The target is a SnoaL-like domain-containing protein from Actinomycetota: MTNSNAAALKAAFAAADEGNPVPLVELYSDEMTWAGFTLEGTLRLYTKVEFLEAFGVLAKLDESRNEVVSVDVVGDDLVTANVRAYRRLAELELDTTIVMTHRFEDGKVTRGTDMCSATFEEFWAKTGLSV

The starting design is a 90-residue minibinder: SEGMTAAEMKAELLKLMAEGKTDDALEMYAELADKLIDRLMELQAELKALGNGPGEERKKVKAQIADTKAQIMDAKKIMSAYLEKVAAEQ

Computed backbone of the complex, before any changes:
Amino acid sequence: MTNSNAAALKAAFAAADEGNPVPLVELYSDEMTWAGFTLEGTLRLYTKVEFLEAFGVLAKLDESRNEVVSVDVVGDDLVTANVRAYRRLAELELDTTIVMTHRFEDGKVTRGTDMCSATFEEFWAKTGLSV
Amino acid sequence: SEGMTAAEMKAELLKLMAEGKTDDALEMYAELADKLIDRLMELQAELKALGNGPGEERKKVKAQIADTKAQIMDAKKIMSAYLEKVAAEQ
Repeated sequence: MTNSNAAALKAAFAAADEGNPVPLVELYSDEMTWAGFTLEGTLRLYTKVEFLEAFGVLAKLDESRNEVVSVDVVGDDLVTANVRAYRRLAELELDTTIVMTHRFEDGKVTRGTDMCSATFEEFWAKTGLSV
Repeated sequence: SEGMTAAEMKAELLKLMAEGKTDDALEMYAELADKLIDRLMELQAELKALGNGPGEERKKVKAQIADTKAQIMDAKKIMSAYLEKVAAEQ
């Protein structure tokens, strides 16, 4: 782990997983765009504020963890994180791998995206939660 | 991957997956996704700049947006399915 952006991302995820989201929030540029998914699995471009608001749904779960398994620097400013995502609401569990790709500019994340899988979509549909 | 089109990147991604080169496939996926998202943002800016302009130009840009979104979703589905296959083989 020799890339400063990769180290910052890994540390920010670790802090967030321990209940302190501030390093991750501050790592995101105010002009960030996240190409993510609605809970229905449709593609949406989120602003930083919208993306952070969507994270609020995780607070409704009994358990939510993102363990960064590995990070790779790709194409100069891209940092890809292989993340083990664990989610639980009562008897519903999700334990899956998410690839999260982050584009860095001047030490800040300006653009990112994650994967959408059928298992991920099924979990959220069964929870009945909305964003 | 510098100088490659999205179609060439997708072809290379599929080749890397067929060869079982998972780390290389993850890297190619990241570059492909970034390129497609960049194009989507450019097209949305172009649509906004057209405003209430010529209907044919707006229709063309909207079609390109839909196609680019489909390519992003296709790339994500392919990568997700591959990773599930790799996990099952362990």

The site lies mostly on the target's strands. It has exposed hydrophobic side chains, including L43, L45, V74, L78, V99 and M115, mixed with threonines and the arginines R103 and R111. The binder lays its second and third helices across this surface. All structures and outcomes here are computed rather than measured, with each effect taken from a comparison of predicted interfaces. Every step edits the binder that is best so far, called the parent, and is judged against it.

Step 1 is A30N, in helix 2, and it scores far below the parent. The alanine sits just within reach of target V74, L78, T80 and T101, whereas the asparagine variant cannot be placed on the target with any confidence. A short polar amide may find no suitable partner there, but without a reliable structure that is a guess.

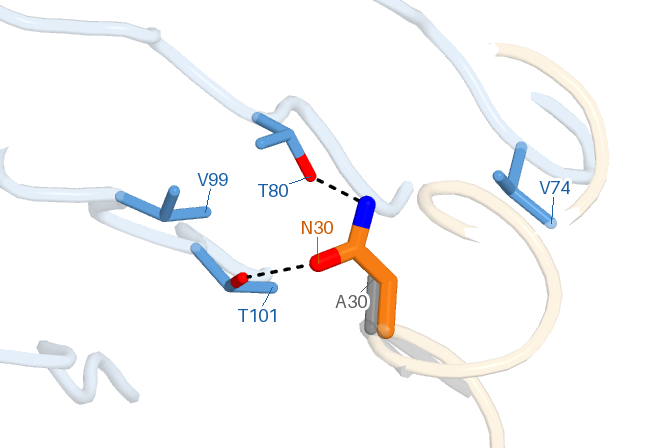
A30N near target V74, T80, V99 and T101, with the old side chain gray, the new one orange and target residues blue. Throughout, dashed lines are the polar contacts of just the one model drawn; the text counts only contacts that most of the models share.

Step 2, Q44T in helix 2, leaves predicted binding about where it was. Glutamine and threonine both only graze target L45, so there seems to be little at stake in this swap. The parent keeps Q44.

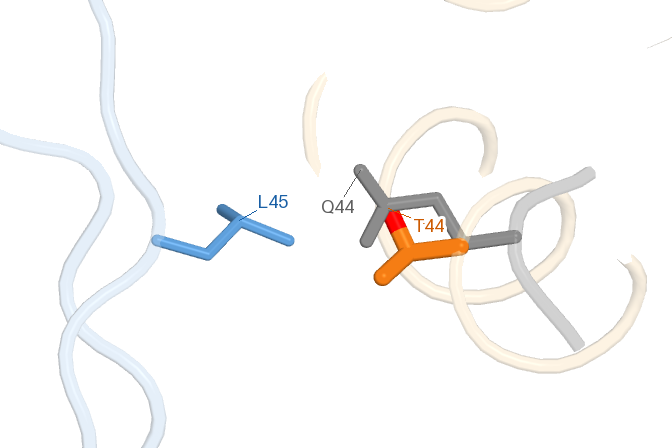
Q44T beside target L45.

Step 3 combines E27I in helix 2 with M79T in helix 3, and the pair is predicted to boost binding. Isoleucine keeps the glutamate's contact with target V74 and adds one with target D72, while threonine rests on target M115 as methionine did. Removing a negative charge near an aspartate is a plausible benefit, though neither edit is tested alone. Both are carried forward.

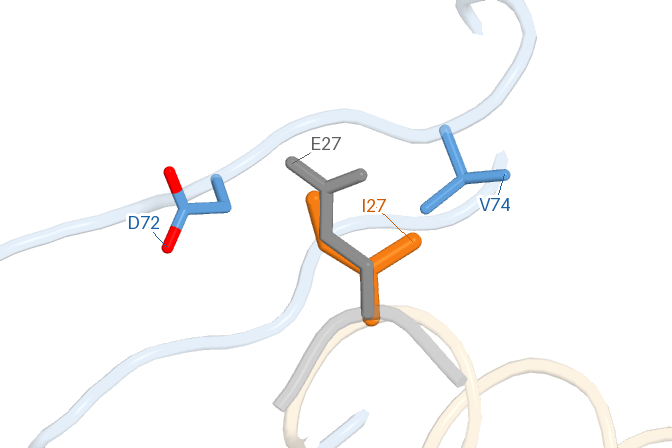
E27I with target D72 and V74.

In step 4, D34G in helix 2 and I72M in helix 3 give what is expected to be a much weaker binder. Glycine gives up the aspartate's salt bridges to target R103 and R111, along with its packing against target L78. Methionine retains the contact with target L43 and also reaches target F37. The lost charge pairing and glycine's poor helix propensity are likely costs, but this step cannot divide the blame.

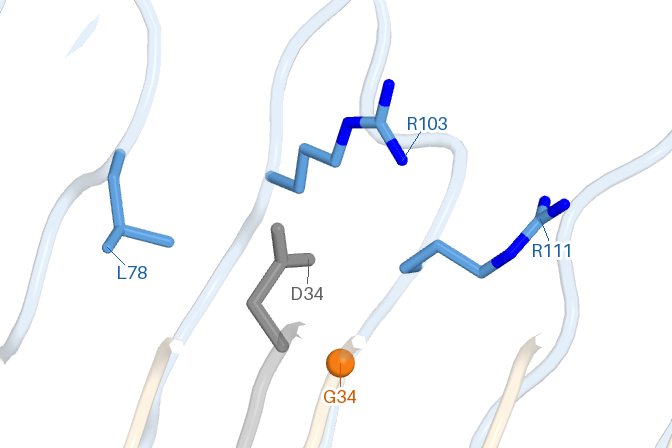
D34G with target L78, R103 and R111.

Step 5 pairs A30N with K76V in helix 3 and scores far below the parent. Beforehand, binder A30 lies against target T80 and T101, and binder K76 runs along target F37 and M115 and forms a salt bridge with target E121. Afterwards there is no dependable binding mode. A30N did the same by itself on the earlier parent, so this says little about the valine.

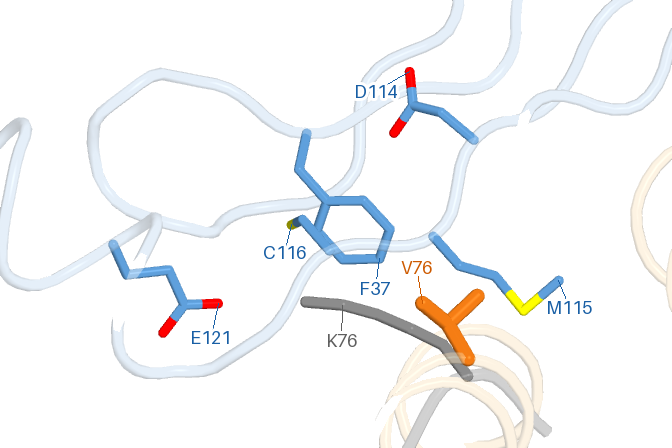
K76V among target F37, D114, M115, C116 and E121.

Step 6, Y29D in helix 2, is predicted to diminish binding. The tyrosine leans on target M115, while aspartate makes no consistent contact. A short, charged side chain is probably a poor substitute for a ring covering a methionine.

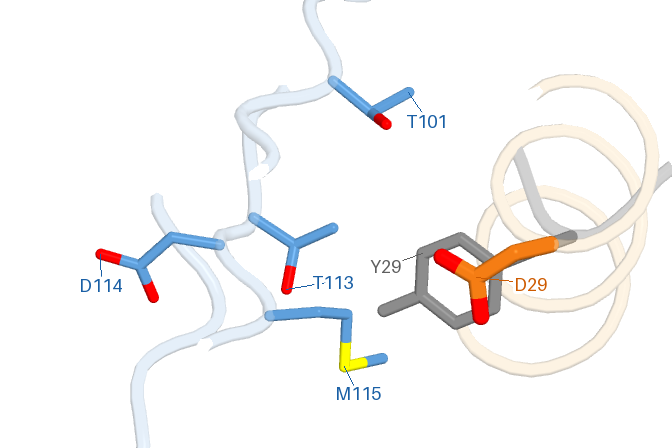
Y29D with target T101, T113, D114 and M115.

With E84S in helix 3, step 7 scores level with the parent. The glutamate's hydrogen bond to the backbone of target A118 disappears, and serine puts nothing in its place. That bond seems to be worth little, as is common where water can compete. The edit is not kept.

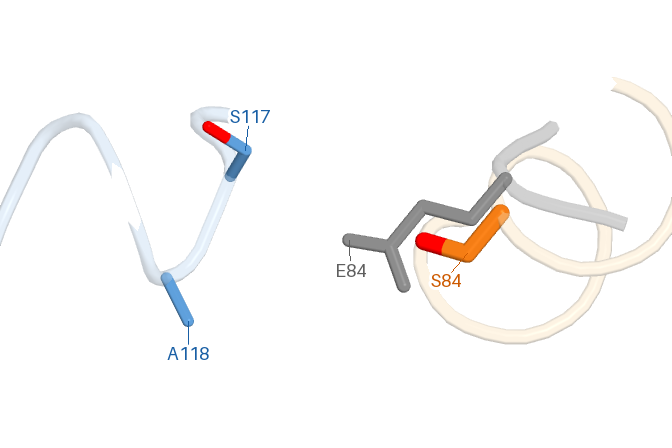
E84S near target S117 and A118.

Step 8 makes L83F in helix 3, and the variant is predicted to bind more weakly. Leucine lightly brushes target V99 and M115, whereas phenylalanine settles against target T97. The ring may fit this spot less well, although the contacts alone do not explain the drop.

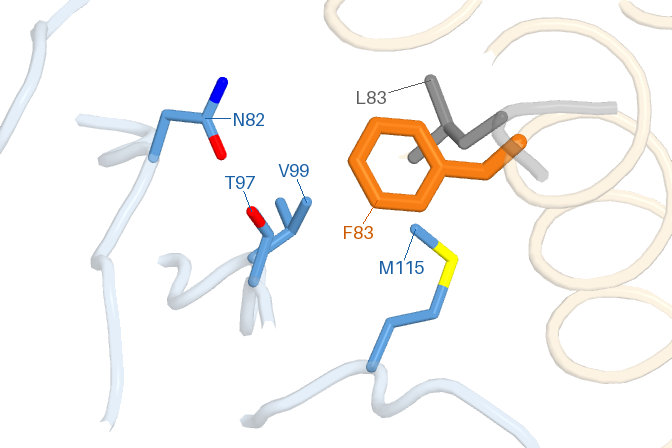
L83F with target N82, T97, V99 and M115.

Step 9 makes S80M in the same helix, and this variant is predicted to bind more tightly. Serine touches only target M115, while methionine extends across target M115, C116 and S117. A long, flexible nonpolar chain presumably covers surface that serine leaves open. Binder K69 and M73 also pick up contacts with target L43, and S80M joins the parent.

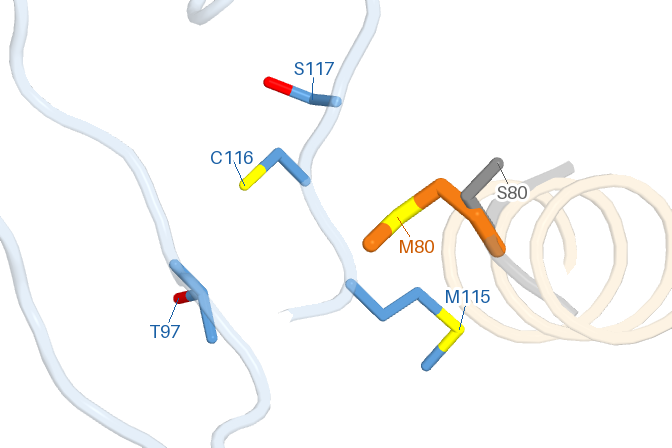
S80M with target T97, M115, C116 and S117.

Y29F and M80E together, in step 10, score below the parent. Phenylalanine stays on target M115 and adds target T101. Glutamate keeps target M115 and C116 and hydrogen bonds to the latter's backbone, but no longer reaches target S117. Partly burying a charge may cost more than that bond repays, though losing the tyrosine hydroxyl could also matter.

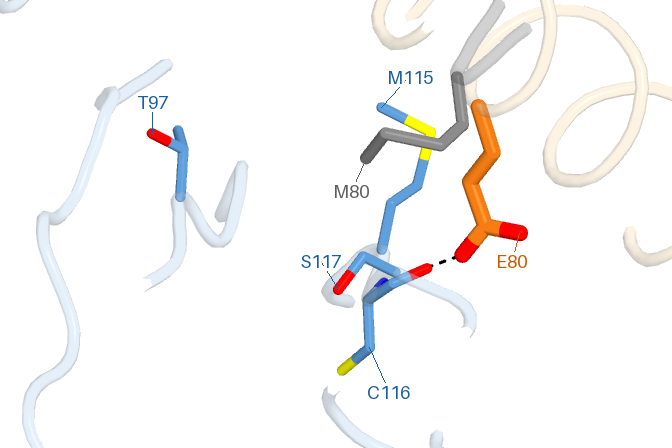
M80E with target T97, M115, C116 and S117.

Step 11, M41N in helix 2, makes no appreciable difference to predicted binding. Both side chains touch target T33, and asparagine adds a hydrogen bond to it. Polar and nonpolar contact appear to be an even trade here, and M41 stays.

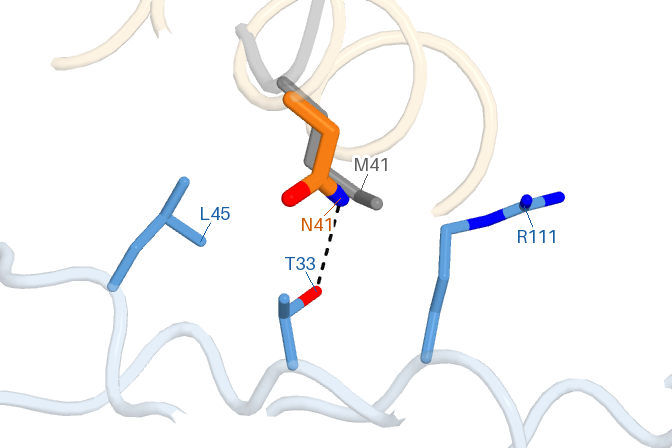
M41N with target T33, L45 and R111.

Step 12 is M73H in helix 3, which is expected to make a weaker binder. Methionine spans target F37 and L43, but histidine holds only F37. The stiffer, more polar ring is probably less able to follow this hydrophobic patch.

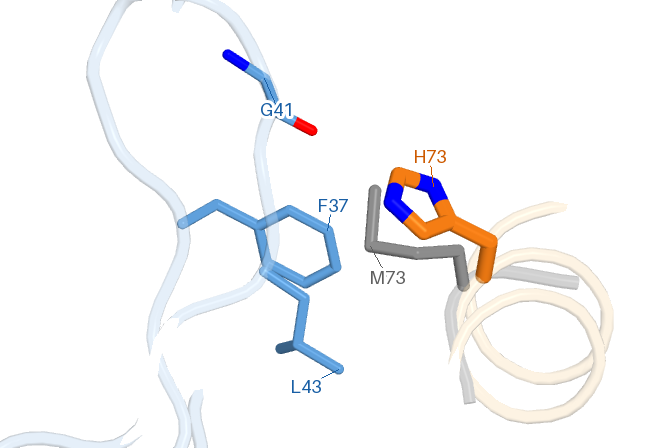
M73H near target F37, G41 and L43.

In step 13, D34W is predicted to diminish binding sharply. Tryptophan touches target L78, R103, R111, G112 and T113 and hydrogen bonds to the G112 backbone, but the aspartate's salt bridges to the arginines are gone and the binder shifts on the target. Broader contact apparently cannot make up for the missing charge and the altered seating.

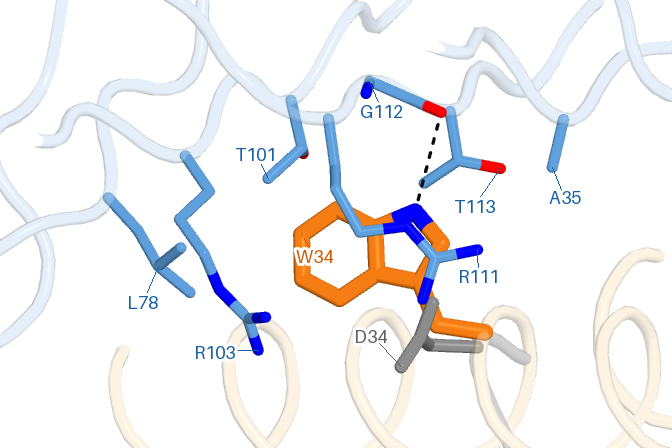
D34W with target A35, L78, T101, R103, R111, G112 and T113, the old binder laid onto the new pose.

Step 14 tries I72M alone, and it scores below the parent. Methionine preserves the isoleucine's contact with target L43 and adds target T113, so the contacts offer no clear reason. The drop is smaller than in step 4, which suggests that D34G contributed there, although the parents differ.

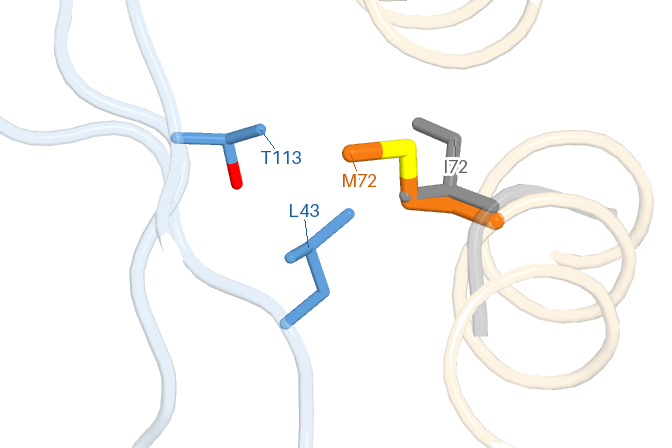
I72M with target L43 and T113.

Step 15 brings A30Q and M80T, and the result scores about the same as the parent. Glutamine keeps the alanine's contact with target L78, loses target T80 and hydrogen bonds to target T101. Threonine only skims target M115 and C116, which methionine covered. A gain may be offsetting a loss, but neither is isolated. Since glutamine can be accommodated, size alone is unlikely to explain A30N. Neither edit is kept.

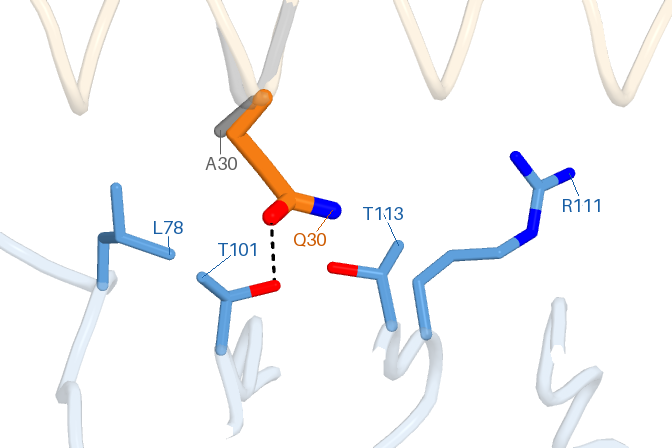
A30Q with target L78, T101, R111 and T113, the old binder laid onto the new pose.

Step 16, I27R, is predicted to bind about as tightly as the parent. Arginine still lies against target V74 and adds a salt bridge to target D72, while binder A30 loses its packing. An exposed salt bridge often yields little net benefit, which may be the case here. Isoleucine remains.

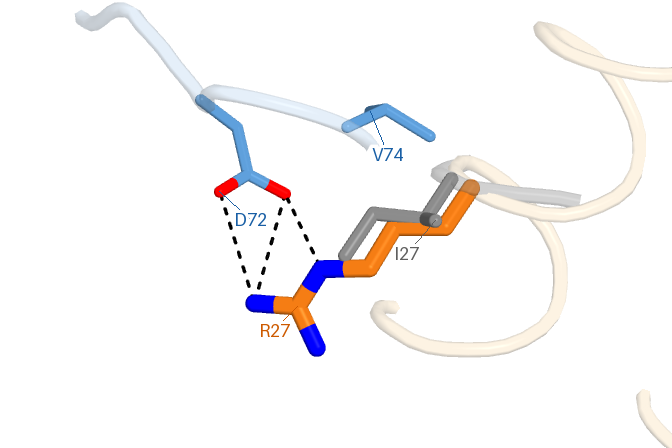
I27R with target D72 and V74.

Step 17 joins I37S in helix 2 to K76F, and the variant is expected to be a far weaker binder. In the parent, I37 sits on target A35 and T113. Binder K76 lies along target F37, T113 and M115, donating hydrogen bonds to T113 and the backbone of target D114. The variant has no trustworthy placement. Serine lacks the hydrophobic bulk and phenylalanine the amino group, so either edit or both could be responsible.

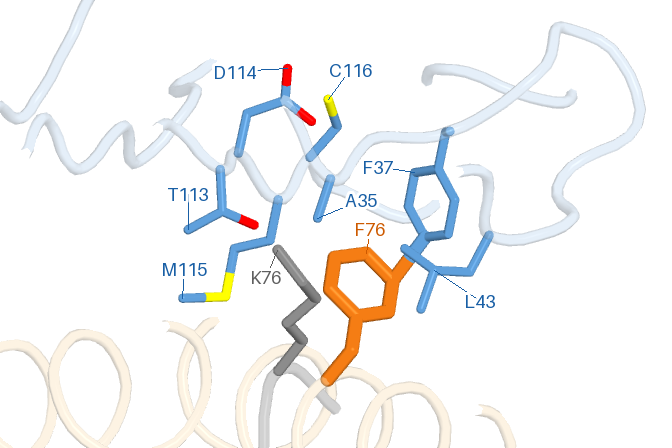
K76F among target A35, F37, L43, T113, D114, M115 and C116.

Step 18, E31D in helix 2, scores above the parent. Glutamate rests against target V74, whereas the shorter aspartate forms a salt bridge with target R103. Binder D23 and L26 now contact target V74, and D23 no longer sits close to the like charge of target D72. With the net charge unchanged, better placement of the acidic groups is the likely explanation. E31D is carried forward.

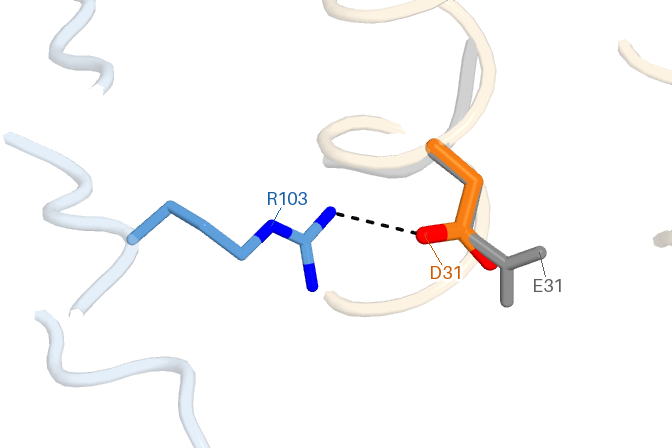
E31D with target R103, the old binder laid onto the new pose.

Step 19, L26P in helix 2, is predicted to bind much more weakly. Leucine lies against target V74, while proline makes only glancing contact with target T80 and T101. Binder D23 and I27 also lose contacts with target V74 and G75, respectively. Proline cannot donate a backbone hydrogen bond, so it may distort this part of the helix as well as removing the packing.

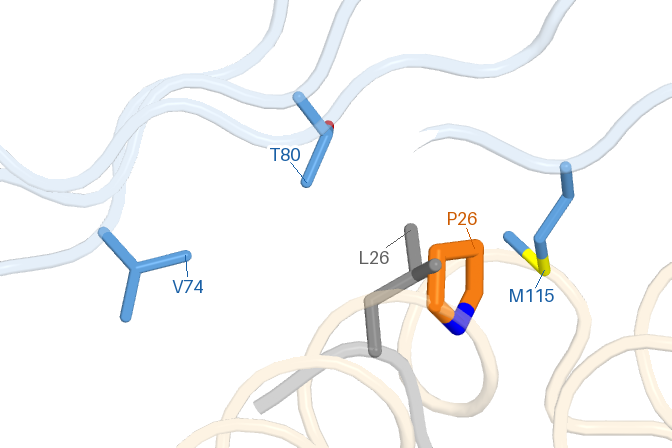
L26P near target V74, T80 and M115.

The best design overall comes from step 18. It carries E27I, E31D, M79T and S80M, scores far above the start and has a confidently predicted interface: SEGMTAAEMKAELLKLMAEGKTDDALIMYADLADKLIDRLMELQAELKALGNGPGEERKKVKAQIADTKAQIMDAKKITMAYLEKVAAEQ

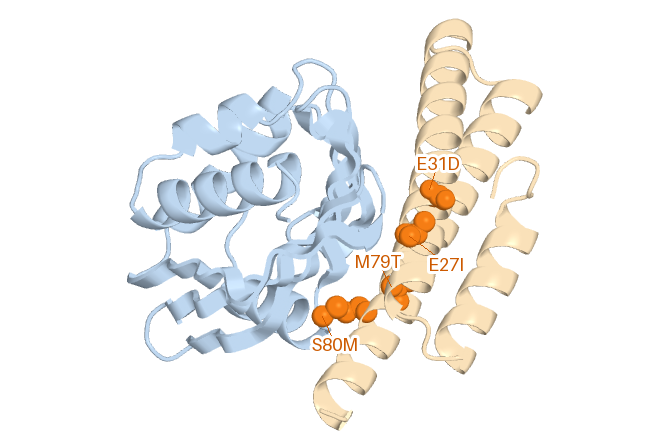
The whole final complex, with the target pale blue, the binder pale orange and side chains that differ from the start as orange spheres.

For this target, the predictions favor an acidic cluster on helix 2 with hydrophobic packing on either side. Binder D31, D34 and D38 pair with target R103 and R111, with aspartate preferred to glutamate at 31 and strongly preferred to tryptophan at 34. Binder L26 and I27 cover target V74, though arginine serves about equally at 27, and binder I37 covers target A35 and L45.

On helix 3, they favor nonpolar I72 and M73 against target L43, and a long hydrophobic side chain at 80, which joins binder Y29, T79 and L83 around target M115. Binder K76 pairs with target D114 and looks worth keeping, although it was only changed alongside other edits. Binder positions 41, 44 and 84 tolerate the polar replacements tried.

The predictions argue against proline at binder position 26, aspartate at 29, asparagine at 30, losing the acid at 34, methionine at 72, histidine at 73 and phenylalanine at 83. They favor side chains that match the local charge and shape, and an added contact or hydrogen bond is not enough by itself.